Engineer: The target is a transglycosylase SLT domain-containing protein from Hyphomicrobiales.

Target sequence: MFKRTLLSLSMAAVILFAAQHEADAGKNIIIKQKVIEVERIIFDTAIRYGIDPKAFHRMAWIESRLNPNAFHPKSKACGLFQFIPSTARHYGLVDCFDPRLNAEAAAQLWLDNVKGLTRRLGRAPSAGELYLAHQQGIGGAAALLANPNKQAISILGRKPVVMNGGLRDMTAAQFADLWISKFKDL

Starting minibinder: MKELTDEQLKKVVEAYRAFVEAWGTPLTPETAKHLIKQEADDEGDWTEEELEVALERLEKEVAK

All structures and mutation effects here are inferred by computation, not measured.

Is F19M a gain or a loss for binding?

Analyst: Seemingly a large loss, with no reliable binding pose predicted. Phe19, in the binder's first helix, lies against the target's Phe71, Cys96 and Phe97. Flexible methionine probably cannot replace a flat ring among those aromatics.

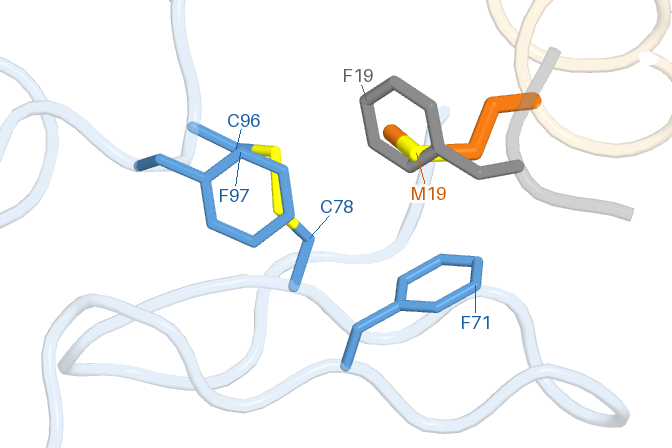
F19M beside target Phe71, Cys96 and Phe97, with the old side chain gray, the new orange and target residues blue. Here and below, any dashes link polar atoms that lie close in one sampled model; only those that persist from model to model count as bonds in the text.

Engineer: Do A22R and Q38H make a better or a worse binder?

Analyst: A far worse one, by prediction. Binder Ala22 touches target Lys76, and Gln38, in the second helix, hydrogen-bonds to target Phe71's backbone. Arginine might repel that lysine, but without a dependable pose, neither mutation can be singled out.

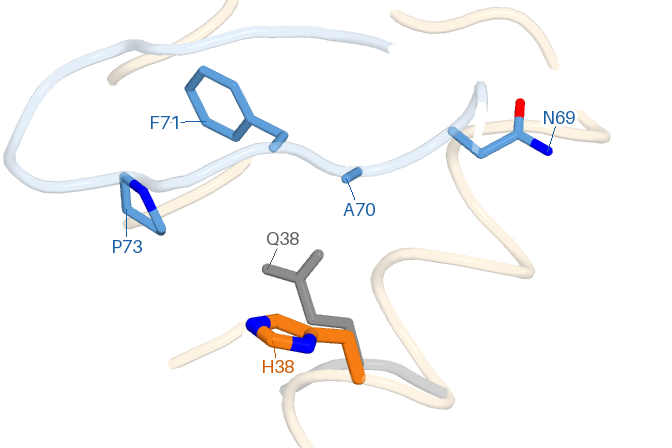
Q38H, overlaid on the earlier pose, near target Asn69, Ala70, Phe71 and Pro73.

Engineer: Should T31R with H34N bind worse than the running best?

Analyst: No, it is predicted to bind better and becomes the running best. In the second helix, Arg31 keeps threonine's contact with target Phe97 and adds a salt bridge to target Asp95. Asn34 still touches target Asn69 but loses histidine's hydrogen bond. The new charge pair plausibly helps, though the mutations come together.

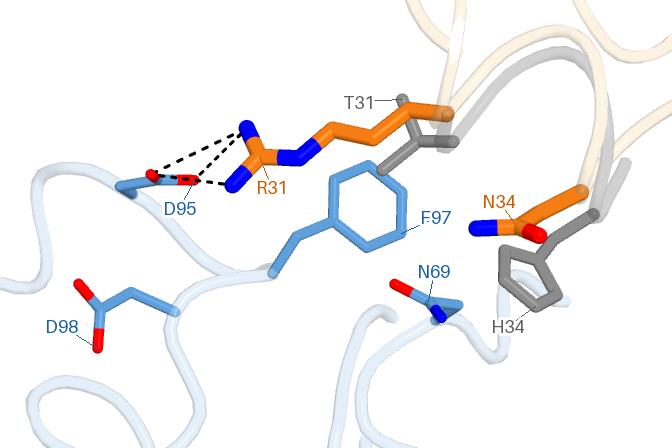
T31R and H34N with target Asn69, Asp95, Phe97 and Asp98.

Engineer: Would A18E, R31N and D45P hurt the binder's grip?

Analyst: Yes, modelled binding weakens. In the first helix, Glu18 adds a salt bridge to target Lys76, which alanine only touches. However, Asn31 loses the bridge to target Asp95, and Pro45, in a loop, loses the one to target Lys27. Those losses may outweigh the gain.

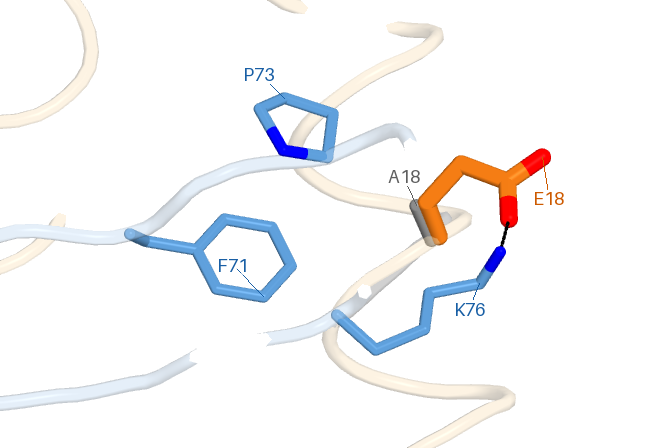
A18E near target Phe71, Pro73 and Lys76.

Engineer: Are R31K, N34K and Q38L a gain or a loss?

Analyst: A large predicted loss. Lys31 preserves the bridge to target Asp95, and Lys34 still touches target Asn69. Leu38 trades the hydrogen bond to target Phe71 for contact with Ala70. These modest changes don't explain so steep a drop.

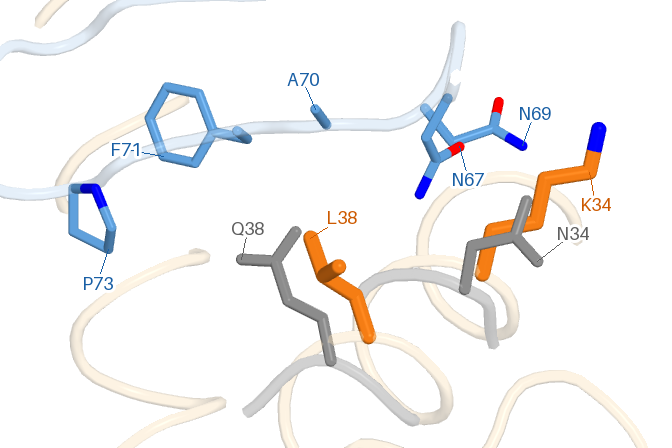
Q38L and N34K with target Asn67, Asn69, Ala70, Phe71 and Pro73.

Engineer: Is the binder better or worse with A18E, E30N and N34H?

Analyst: Worse, as modelled. Glu18 again pairs with target Lys76, also reaching Phe71 and Pro73. His34 restores the hydrogen bond to target Asn69, while binder position 30 makes no lasting contact either way. The added contacts leave the decline unexplained.

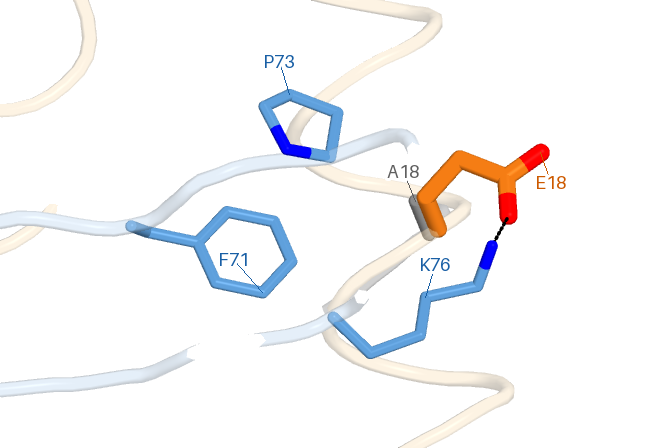
A18E alongside target Phe71, Pro73 and Lys76.

Engineer: Should A18V with L27W bind worse than the running best?

Analyst: Yes, far worse is the prediction. Val18 adds target Pro73 to alanine's contact with Lys76. Trp27, in the loop between the binder's first two helices, meets target Phe97 as leucine does. Extra bulk could fit poorly, but the contacts show no clear cause.

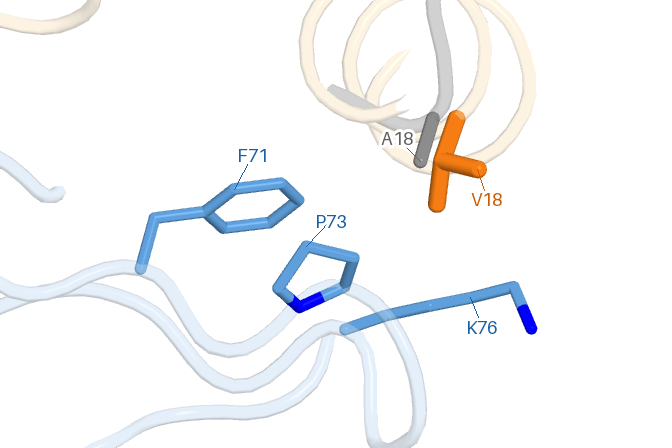
A18V next to target Phe71, Pro73 and Lys76.

Engineer: Would W23I and R31S hurt its grip?

Analyst: Yes, severely by prediction, leaving no trustworthy pose. Trp23, in the first helix, nestles among the target's Cys78, Phe83, Ile84, Pro85, Ala88 and Cys96 and hydrogen-bonds to the Lys76 backbone. Isoleucine lacks both its breadth and its ring NH, while Ser31 cannot form arginine's salt bridge. Either could matter.

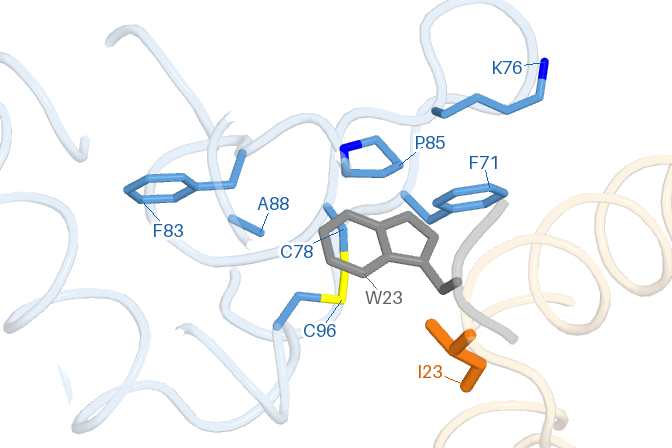
W23I, overlaid on the earlier pose, among target residues including Lys76, Cys78, Phe83 and Pro85.

Engineer: Do A22F and E39R amount to a gain or a loss?

Analyst: A computed loss. Phe22 touches target Lys76 as alanine does, and Arg39, in the second helix, rests on target Pro73, which glutamate only grazes. Binder Ala18 shifts from Lys76 to Pro73, so the larger side chains may be nudging the binder aside.

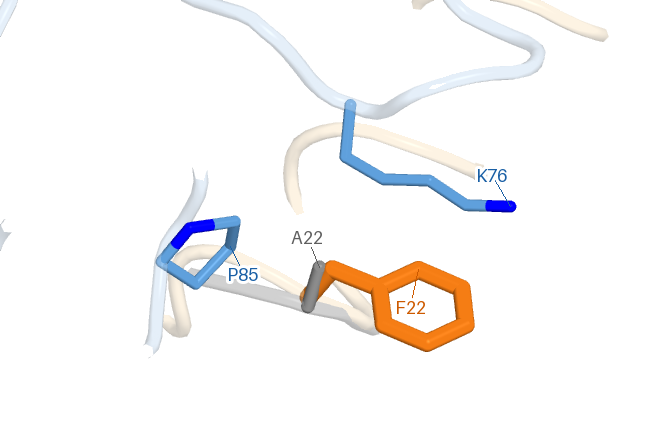
A22F near target Lys76 and Pro85.

Engineer: Does Q38F make a better or a worse binder?

Analyst: Neither; predicted binding stays comparable, and the running best keeps Gln38. The ring gives up the backbone hydrogen bond but spreads across the target's Asn67, Asn69, Ala70, Phe71 and His72. Broader packing apparently offsets the lost bond.

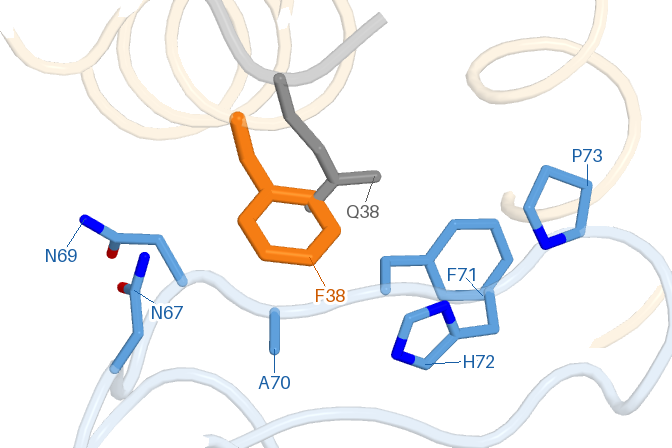
Q38F with target Asn67, Asn69, Ala70, Phe71, His72 and Pro73.

Engineer: Should F19L with W23F bind worse than the running best?

Analyst: Yes, it is expected to bind far worse, and no convincing pose emerges. Both stay hydrophobic, but Leu19 offers target Phe71 and Phe97 no ring, and Phe23 cannot hydrogen-bond to target Lys76. Greasiness alone seems insufficient.

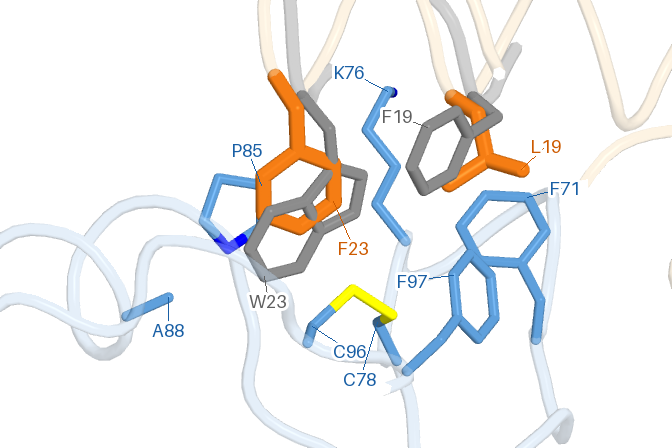
W23F and F19L among target residues including Phe71, Lys76, Cys96 and Phe97.

Engineer: Would E39M hurt the binder's grip?

Analyst: No, it improves predicted binding and joins the running best. Methionine settles onto target Pro73, whose nonpolar ring probably suits it better than charged glutamate. Binder Leu35 now meets target Phe71, and Gln38 gains contact with target Ala70 and a hydrogen bond to the Asn69 backbone.

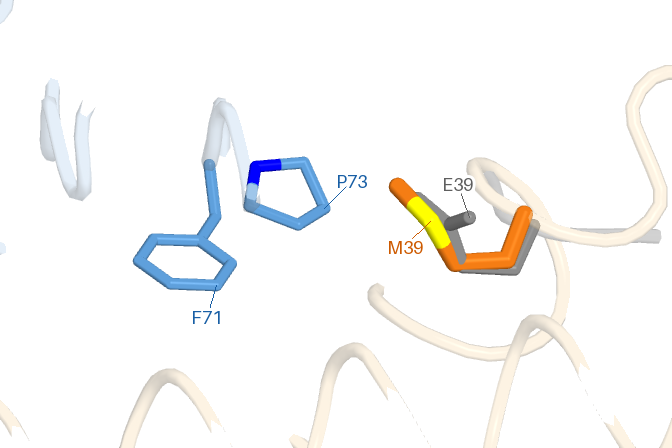
E39M beside target Phe71 and Pro73.

Engineer: Are F19Y, A22L and W23M a gain or a loss?

Analyst: A large predicted loss, without a credible pose. Tyr19 brings a hydroxyl to a nonpolar contact, Leu22 adds bulk near target Lys76, and Met23 removes tryptophan's rings and hydrogen bond. Their separate effects are unknown.

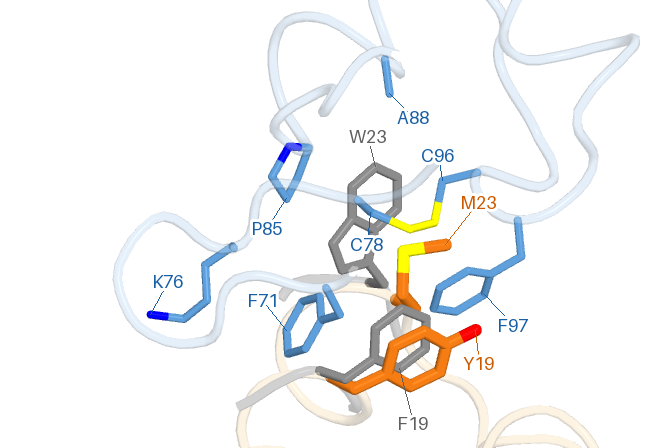
W23M and F19Y, overlaid on the earlier pose, near target residues including Phe71, Lys76, Cys96 and Phe97.

Engineer: Do F19N, L35I and M39K make it better or worse?

Analyst: Far worse in the prediction, again with no reliable placement. Polar Asn19 replaces the ring against target Phe71 and Phe97, Ile35 reshapes another Phe71 contact, and Lys39 returns a charge beside target Pro73. Given F19M, losing the ring may be enough.

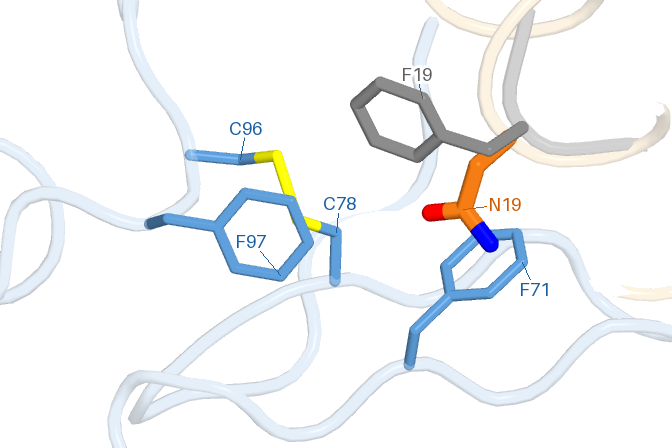
F19N, overlaid on the earlier pose, near target Phe71, Cys78, Cys96 and Phe97.

Engineer: Should E30N, L35F and Q38F bind worse than the running best?

Analyst: No, they are predicted to bind better and are carried forward. In the second helix, Phe35 spans target Phe71 and Phe97, where leucine reaches only Phe71. Phe38 exchanges glutamine's hydrogen bonds for packing on target Asn67, Asn69, Ala70 and Phe71. Binder Glu43 gains a hydrogen bond to Asn67, while Asn30 has no stable contact. Q38F alone is neutral in the earlier background, so Phe35 plausibly contributes, but nothing isolates it.

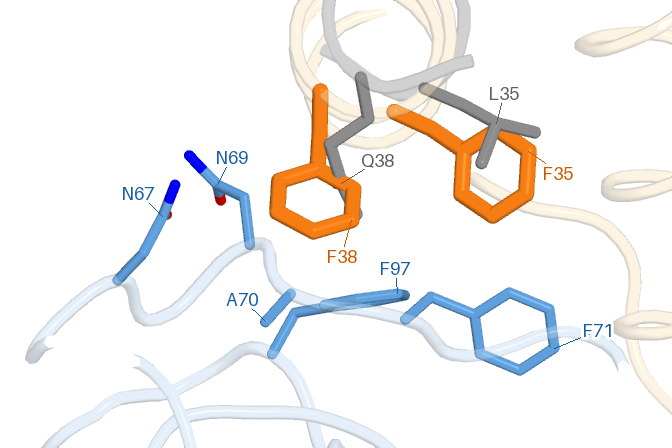
Q38F and L35F with target Asn67, Asn69, Ala70, Phe71 and Phe97.

Engineer: Which design is best overall?

Analyst: The one carrying E30N, T31R, H34N, L35F, Q38F and E39M. It has a confidently modelled interface and is predicted to bind far better than the start.

Final sequence: MKELTDEQLKKVVEAYRAFVEAWGTPLTPNRAKNFIKFMADDEGDWTEEELEVALERLEKEVAK

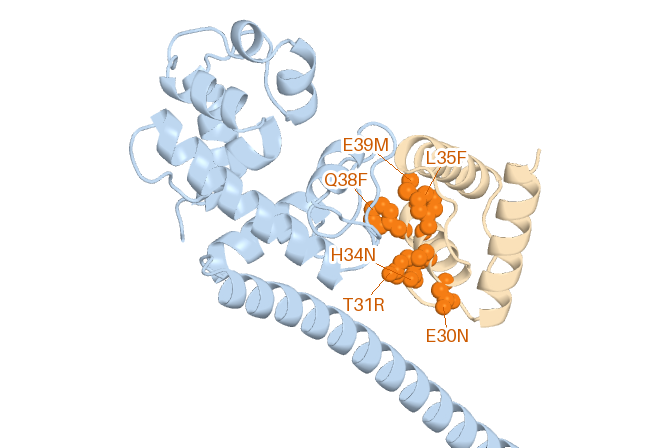
The final complex, with the target pale blue, the binder pale orange and mutated side chains as orange spheres.

Engineer: What does this target want from a binder?

Analyst: The predictions favor an aromatic core: binder Phe19 against target Phe71 and Phe97, and Trp23 filling the patch around target Cys78 and Pro85 while bonding to the Lys76 backbone. Along the second helix, they favor Arg31 pairing with target Asp95, nonpolar Met39 on target Pro73 and, as a combination, rings at 35 and 38 around target Phe71.

Above all, they disfavor replacing Phe19 or Trp23, since every such candidate loses its pose. Candidates enlarging binder Ala18 or Ala22 also fare worse, though always alongside other mutations, so small side chains look safer there.